User: How does this nanobody sit on its target, a lipocalin-like protein from Bacteroidota?

Target: MNRIYLISLIILLNISCNGFGPVDMSIETENFKISQDELLGKWKMDSFSYKYLSSFKNDSIIIEFKNDSTFILNTSSKLFDNKIDNTTVKGTWKIESFKREKSIILNFKDNISKELQIYKNDKDFQLWHFLSDPDSGERIRFLR

Starting nanobody: EVQLVESGGGLVQAGGSLRLSCVASGIILKDDILAWYRQPPGNERDWVATIFGDVKSYADSVKGRFTVSRDNAKNTLYLQMNSLEPEDTATYYCWDHSNEIWGQGTLVTVSS

A model of the two together, with the target as the first chain:
């Protein structure tokens, strides 16, 4: 039930120890409703995320969710292994719930599957993927 | 020439079943993101179902009644439609997202 709040607390402690800023305590991690329609459209990776990527260019990284259960991402699935490249890929997406937590499951070619955790910040949603142990705070974030 | 050709449409009474086929030539479907759409008379084209590898997704209006599948040996996409309702009346199109190719459509009419 409070696993994500514990993760957020652990991230806050690690950020403080490593000089990172505090975690936004208004982020809701569970017990919210979300429909597929609320996720449709373009989501942009923010500047915070670039701290943890092994490659970098000023081009925006965008994922677009469509109402036919497809997505377009202007880099490969290696993004989820901290690497940006010059590809554009398509796949399918769906919302999955596990113990009150909600995620987007991204299905890529060759049976590759990746997860974006859904977090609520007041009236908006954020999409996160932790690149390593959540305690490290290393993550990519898609906002709109 | 690359083509997608739908077949299996027709007139059916409410509660009945139909199986639509979409045969591809000039391309191979097995690794593509494939979908069925439908366009009811006088309306916009609506998404019905998507298949990618073993993963299938459906519009809420057809869940539990329609099943999308693919036969790689025949290079054919299928839509099994059960428990048909008059609201399912539409021209059905197959769509290959990967190659961005539409079929010509097949008309399904469900009478009450």
């Amino acid at each position: 039930m409070n696993r994500i709040y514990l993760i957020s607390l652990i991230i806050l402690l690690n950020i403080s120890c490593n000089g990172f800023g505090p975690v936004d305590m208004s982020i809701e991690t569970e017990n919210f409703k979300i429909s597929q329609d609320e996720l449709l459209g373009k989501w942009k990776m923010d500047s915070f995320s670039y701290k943890y990527l092994s490659s970098f260019k000023n081009d925006s990284i965008i994922i677009e969710f469509k109402n036919d259960s497809t997505f377009i991402l202007n880099t490969s699935s290696k993004l989820f292994d901290n690497k940006i490249d010059n590809t554009t890929v398509k796949g399918t997406w769906k919302i999955e719930s596990f113990k009150r937590e909600k995620s987007i499951i991204l299905n890529f070619k060759d049976n590759i599957s990746k997860e974006l955790q859904i977090y609520k910040n007041d009236k908006d949603f954020q999409l996160w993927h932790f690149l390593s142990d959540p305690d490290s705070g290393e993550r990519i974030r898609f906002l709109r | 020439e690359v083509q997608l050709v739908e077949s299996g449409g027709g007139l059916v009474q409410a509660g009945g079943s139909l199986r639509l086929s979409c045969v591809a030539s000039g391309i191979i479907l097995k690794d593509d993101i494939l979908a069925w759409y439908r366009q009811p008379p006088g309306n916009e084209r609506d998404w019905v179902a998507t298949i990618f590898g073993d993963v299938k997704s459906y519009a809420d209006s057809v869940k539990g009644r329609f099943t999308v599948s693919r036969d790689n040996a025949k290079n054919t996409l299928y839509l099994q439609m059960n428990s048909l309702e008059p609201e399912d009346t539409a021209t059905y199109y197959c769509w290959d997202h990967s190659n961005e190719i539409w079929g010509q459509g097949t008309l399904v009419t469900v009478s009450s």

Expert: All structures and binding outcomes here come from computation, not measurement. Numbering is sequential along each chain.

The nanobody lies across several target strands and their adjoining loops. In CDR2, Phe52 covers target Gly91, Thr92, Asn107, Phe108 and Lys109, while Val55 meets Asn107. Binder Tyr37, Trp47 and Thr50 hydrogen-bond to target Asp68. Binder Ile33 in CDR1 and His97 and Glu100 in CDR3 gather around target Lys90. Each trial is compared with the parent, the best design so far.

User: What happens with binder mutations phenylalanine 52 to methionine and serine 57 to glycine, both in CDR2?

Expert: Predicted affinity decreases. Met52 keeps most of the ring's contacts but loses target Lys109, while Gly57, like serine, only grazes target Ser69. Either mutation could be responsible.

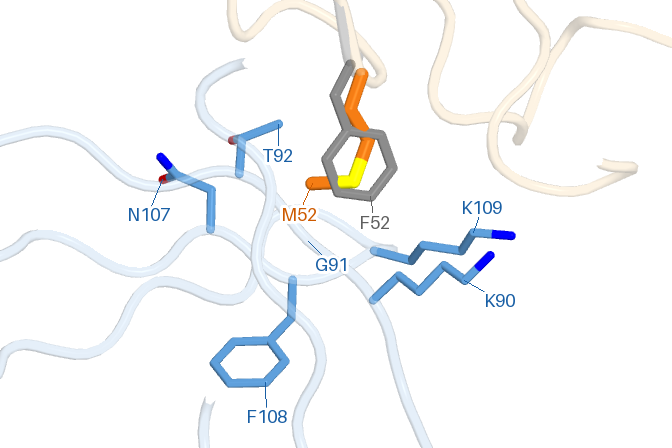
Phenylalanine 52 to methionine near target Thr92 and Lys109, with the old side chain gray, the new one orange and target residues blue. Dashes in these pictures mark polar contacts in a single prediction; some don't hold up in repeat predictions, and the text doesn't count them.

User: And aspartate 31 to tyrosine, threonine 50 to isoleucine and histidine 97 to serine?

Expert: This variant underperforms badly in silico, and has no reliable pose. In the parent, Asp31 brushes target Lys109, Thr50 bonds to the Asp68 backbone, and His97 meets Thr70 and Lys90. Losing the threonine hydroxyl or the histidine ring may undo that arrangement.

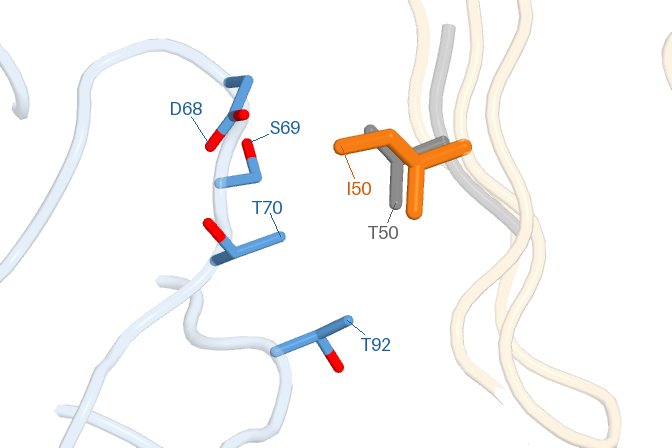
Threonine 50 to isoleucine beside target Asp68, Ser69 and Thr70.

User: What about aspartate 31 to asparagine alone?

Expert: Predicted affinity is essentially unchanged, so the parent stays. This CDR1 residue loses its faint contact with target Lys109, and binder Trp47 loses its bond to the Asp68 backbone, apparently at little cost.

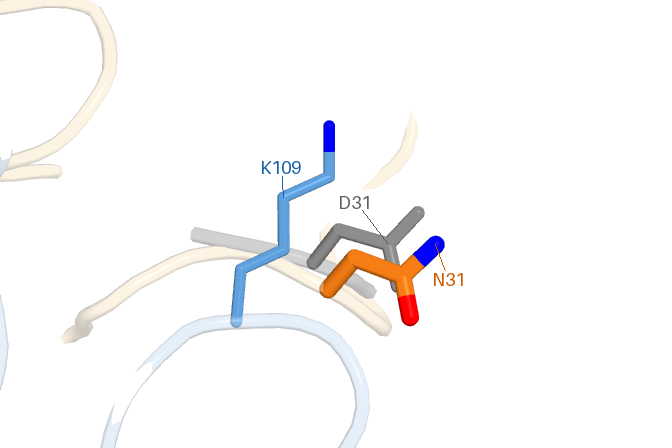
Aspartate 31 to asparagine near target Lys109.

User: Phenylalanine 52 to tyrosine with glutamate 100 to phenylalanine?

Expert: The pair is far inferior by the score, and cannot be placed with confidence. It adds a hydroxyl to the ring covering the target strands and removes the charge that pairs with target Lys90. Either could be costly.

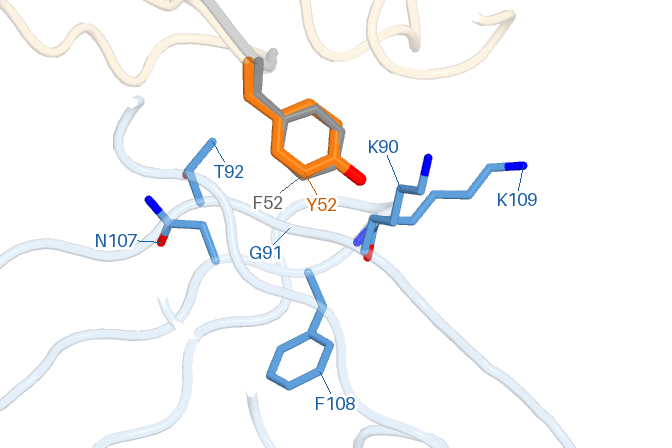
Phenylalanine 52 to tyrosine near target Gly91, Thr92 and Asn107.

User: How about phenylalanine 52 to glycine and serine 57 to asparagine?

Expert: Together they are predicted to weaken binding. Asn57 rests more fully against target Ser69 and binder Ile33 gains Thr92, but Gly52 retains only a glancing contact with Thr92. The gains probably cannot replace the ring's broad packing.

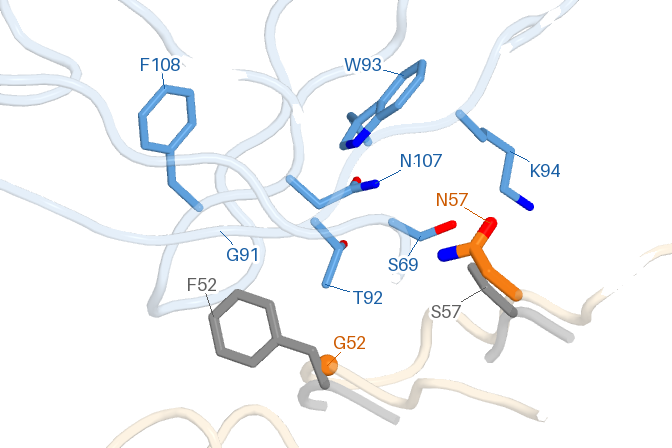
Phenylalanine 52 to glycine and serine 57 to asparagine near target Ser69 and Thr92.

User: What of aspartate 31 to glutamate, phenylalanine 52 to leucine and valine 55 to leucine?

Expert: The trial comes out about level in silico, and the starting design remains the parent. Leu52 keeps only target Thr92 and Asn107, Leu55 still meets Asn107, and Glu31 approaches the like charge of target Asp110. These contacts look poorer and do not explain the tie.

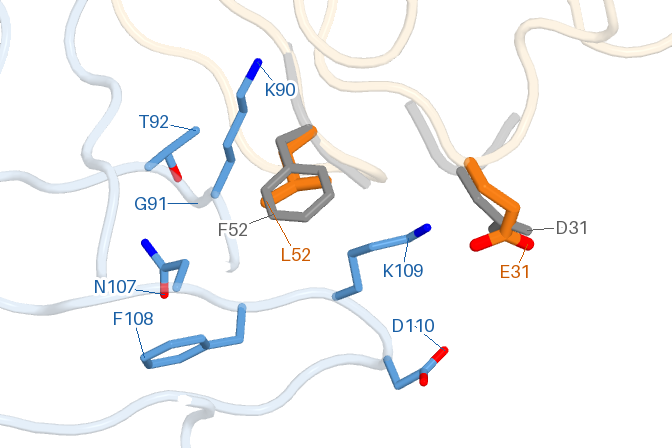
Phenylalanine 52 to leucine and aspartate 31 to glutamate near target Thr92, Asn107 and Asp110.

User: And aspartate 31 to asparagine with serine 57 to histidine?

Expert: Predicted affinity increases, and both mutations enter the parent. Where serine skims target Ser69, His57 lies against Ser69, Thr92 and Lys94 and hydrogen-bonds to Thr92. Asn31 has no stable contact, and binder Trp47 again loses its bond. Since Asn31 alone is neutral, the likely cause is histidine, whose ring offers both reach and polar nitrogens.

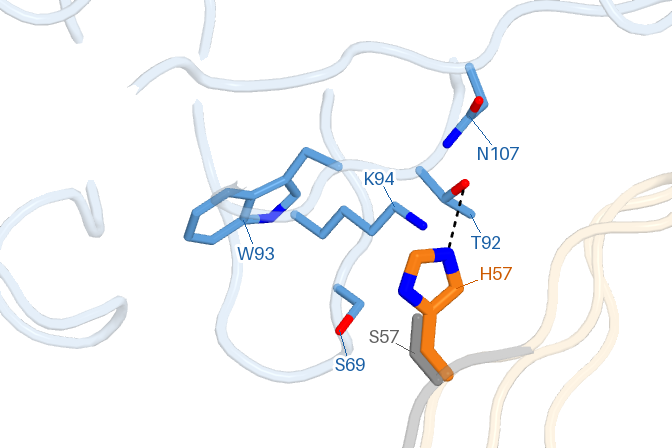
Serine 57 to histidine beside target Ser69, Thr92 and Lys94.

User: Phenylalanine 52 to lysine, histidine 57 to arginine and glutamate 100 to glycine?

Expert: Predicted affinity decreases sharply, and no dependable pose emerges. Both rings are lost from the target strands, along with the salt bridge to target Lys90. The added positive charge may also be repelled by target Lys90, Lys94 and Lys109.

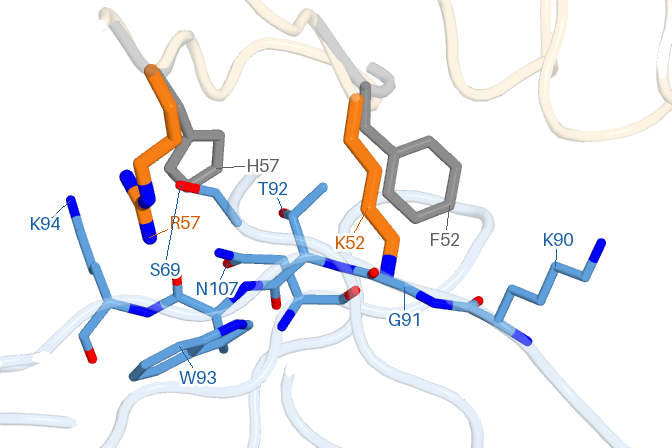
Histidine 57 to arginine and phenylalanine 52 to lysine, overlaid on the parent's pose near target Lys90, Thr92 and Lys94.

User: What about isoleucine 33 to asparagine, aspartate 54 to glutamate and histidine 97 to arginine?

Expert: This set greatly underperforms in silico, with its placement uncertain. The parent's Ile33 leans on target Lys90 and Gly91, His97 bonds to Thr70 and Lys90, and Asp54 just reaches Asn111. Losing nonpolar packing while putting a positive charge near Lys90 is a plausible cause.

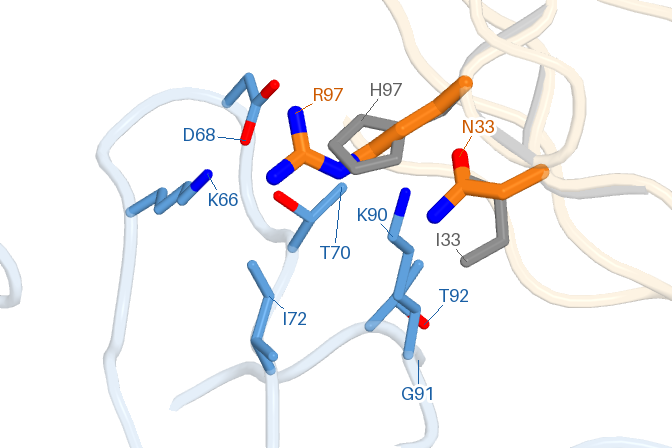
Histidine 97 to arginine and isoleucine 33 to asparagine, overlaid on the parent's pose near target Thr70 and Lys90.

User: Threonine 50 to serine, phenylalanine 52 to proline and glycine 53 to lysine?

Expert: These are predicted to weaken binding severely, leaving no trustworthy pose. Serine could in principle keep the bond to target Asp68, but proline removes the ring spanning the strands. Adding proline and replacing the flexible glycine near target Asn111 might also reshape CDR2.

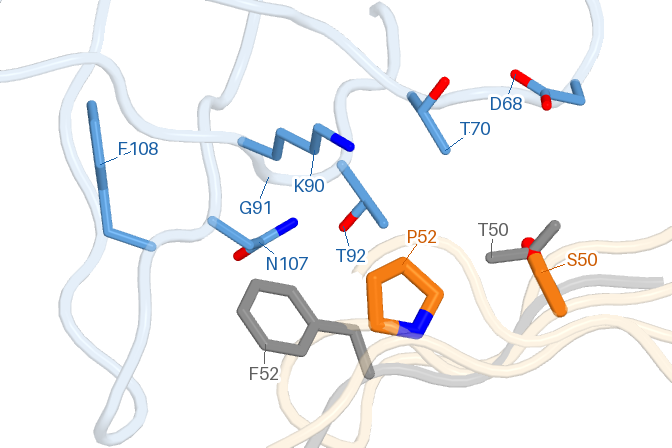
Phenylalanine 52 to proline and threonine 50 to serine, overlaid on the parent's pose near target Asp68 and Thr92.

User: What does glycine 53 to aspartate do alone?

Expert: It roughly ties by the score and is not kept. Glycine hardly reaches target Asn111, whereas Asp53 rests against it and bonds to the backbone of Asp110 and Asn111. The cost of stripping water from a carboxylate may offset those bonds.

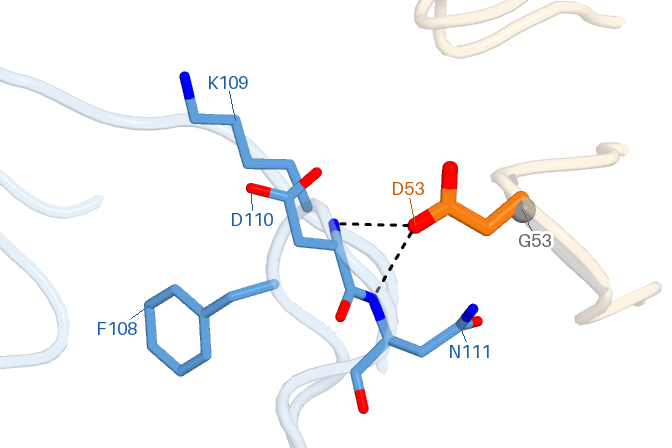
Glycine 53 to aspartate beside target Asp110 and Asn111.

User: And valine 55 to alanine?

Expert: It outperforms the parent in silico and is carried forward. Ala55 still touches target Asn107, while binder Asp54 now settles against Asn111 and His57 bonds to the Trp93 backbone. A smaller side chain may let its neighbours seat more closely, although the earlier tie involving Leu55 suggests that bulk is tolerable.

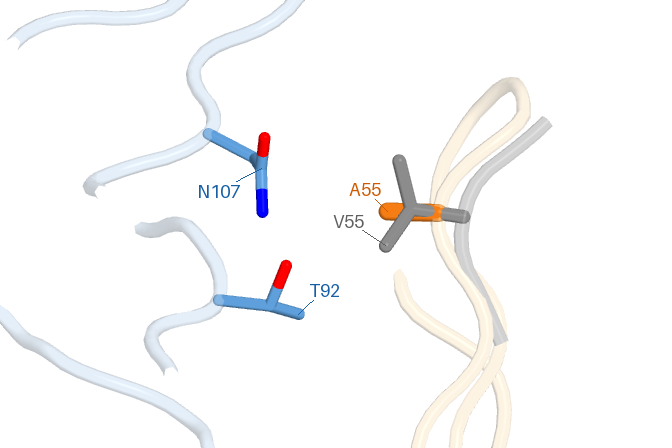
Valine 55 to alanine near target Thr92 and Asn107.

User: Isoleucine 33 to proline with glycine 53 to asparagine?

Expert: The result is far inferior by the score, with no convincing pose. Proline removes isoleucine's packing against target Lys90 and Gly91 and may distort CDR1. Its effect cannot be separated from the mutation near target Asn111.

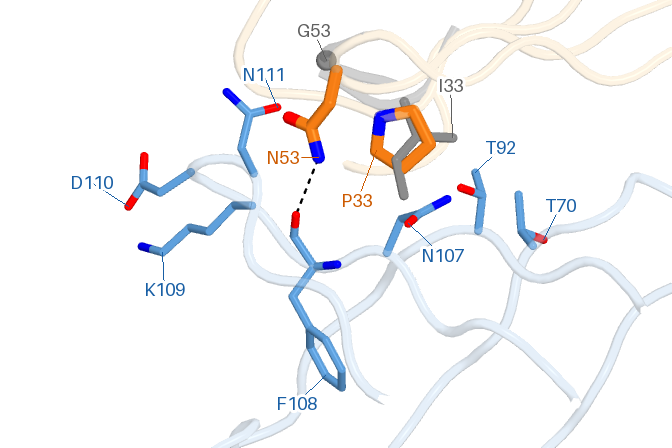
Isoleucine 33 to proline and glycine 53 to asparagine near target Thr92 and Asn111.

User: What about isoleucine 33 to arginine?

Expert: Predicted affinity decreases steeply. The nanobody adopts a different pose, with Arg33 forming salt bridges to target Glu101 and Glu115. A long, positive side chain probably fits poorly in isoleucine's place beside target Lys90, and salt bridges elsewhere do not compensate.

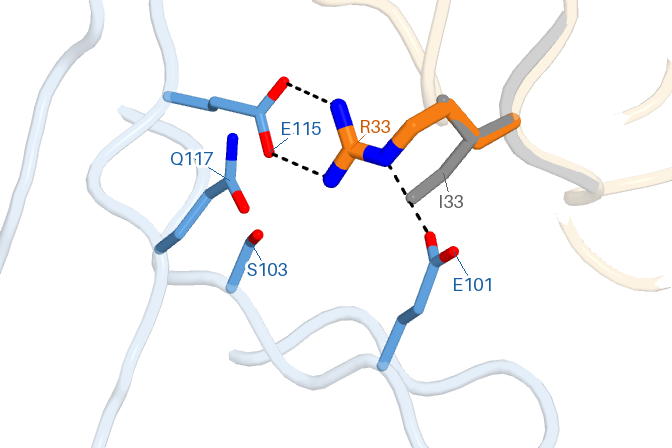
Isoleucine 33 to arginine near target Glu101 and Glu115, with the parent overlaid on the variant's pose.

User: Phenylalanine 52 to leucine, glycine 53 to aspartate and serine 98 to aspartate?

Expert: This combination is predicted to strengthen binding and becomes the parent. Leu52 covers the same target residues as the ring, and Asp53 again bonds to the backbone of Asp110 and Asn111. In CDR3, where serine has no lasting contact, Asp98 forms a salt bridge with target Lys109. The backbone of binder Asn31 also bonds to Lys109, while Asp54 loses its packing against Asn111. The new charge pair is a plausible contributor, but no trial isolates it.

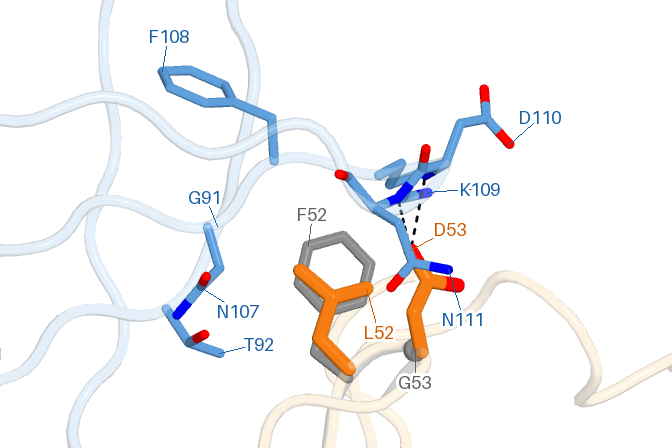
Phenylalanine 52 to leucine and glycine 53 to aspartate near target Lys109, Asp110 and Asn111.

User: And histidine 57 to leucine?

Expert: Leucine underperforms in silico. It still touches target Ser69, Thr92 and Lys94, but loses the hydrogen bonds to Thr92 and Trp93, and binder Leu52 loses Asn107. This suggests that histidine's polar atoms matter as well as its bulk.

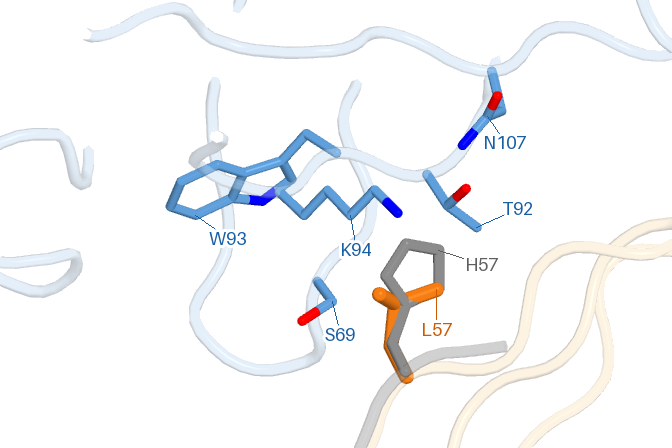
Histidine 57 to leucine beside target Thr92, Trp93 and Lys94.

User: Asparagine 31 to glutamine with threonine 50 to phenylalanine?

Expert: Binding is predicted to weaken greatly, and the pose is unresolved. The parent's Asn31 bonds to target Lys109 through its backbone, which glutamine could also do. Phe50 is the likelier problem, since it replaces a small hydrogen-bonding residue beside target Asp68 with a bulky ring.

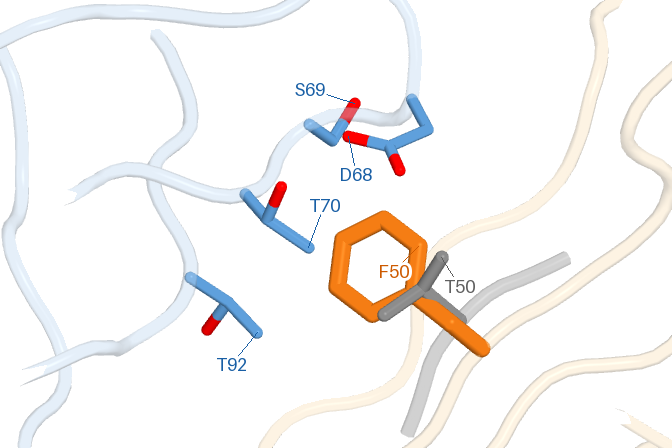
Threonine 50 to phenylalanine beside target Asp68, Ser69 and Thr70.

User: Which design is best overall, and what does this target want?

Expert: The best is the current parent, far superior to the start by the score. It carries aspartate 31 to asparagine, phenylalanine 52 to leucine, glycine 53 to aspartate, valine 55 to alanine, serine 57 to histidine and serine 98 to aspartate.

Final nanobody: EVQLVESGGGLVQAGGSLRLSCVASGIILKNDILAWYRQPPGNERDWVATILDDAKHYADSVKGRFTVSRDNAKNTLYLQMNSLEPEDTATYYCWDHDNEIWGQGTLVTVSS

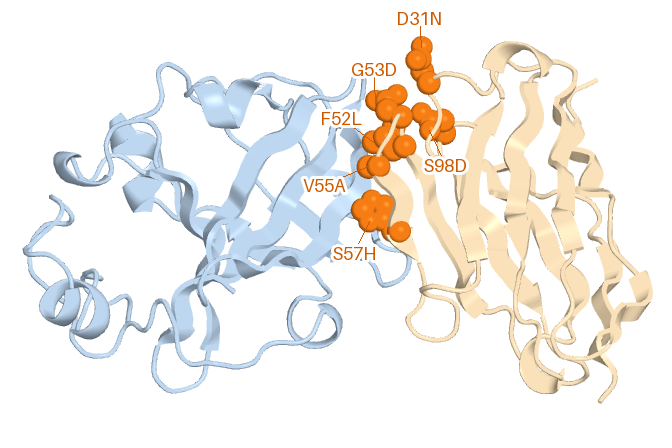
The final complex, with the target pale blue, the binder pale orange and side chains that differ from the start as orange spheres.

The predictions favor nonpolar packing on the target strands, from binder Ile33 and leucine or phenylalanine at 52, with a small alanine at 55 and a hydrogen-bonding histidine at 57. Around that patch, the favored design pairs binder Asp98 and Glu100 with target Lys109 and Lys90, and holds target Asp68 through Tyr37, Trp47, Thr50 and His97. Binder Asp53 reaches the target's Asn111 loop, though it brings no gain alone.

The predictions disfavor arginine at binder position 33 and leucine at 57. With less certainty, because these mutations come only in groups, they also argue against replacing Thr50, His97 or Glu100, putting proline at 33 or 52, or using glycine or lysine at 52.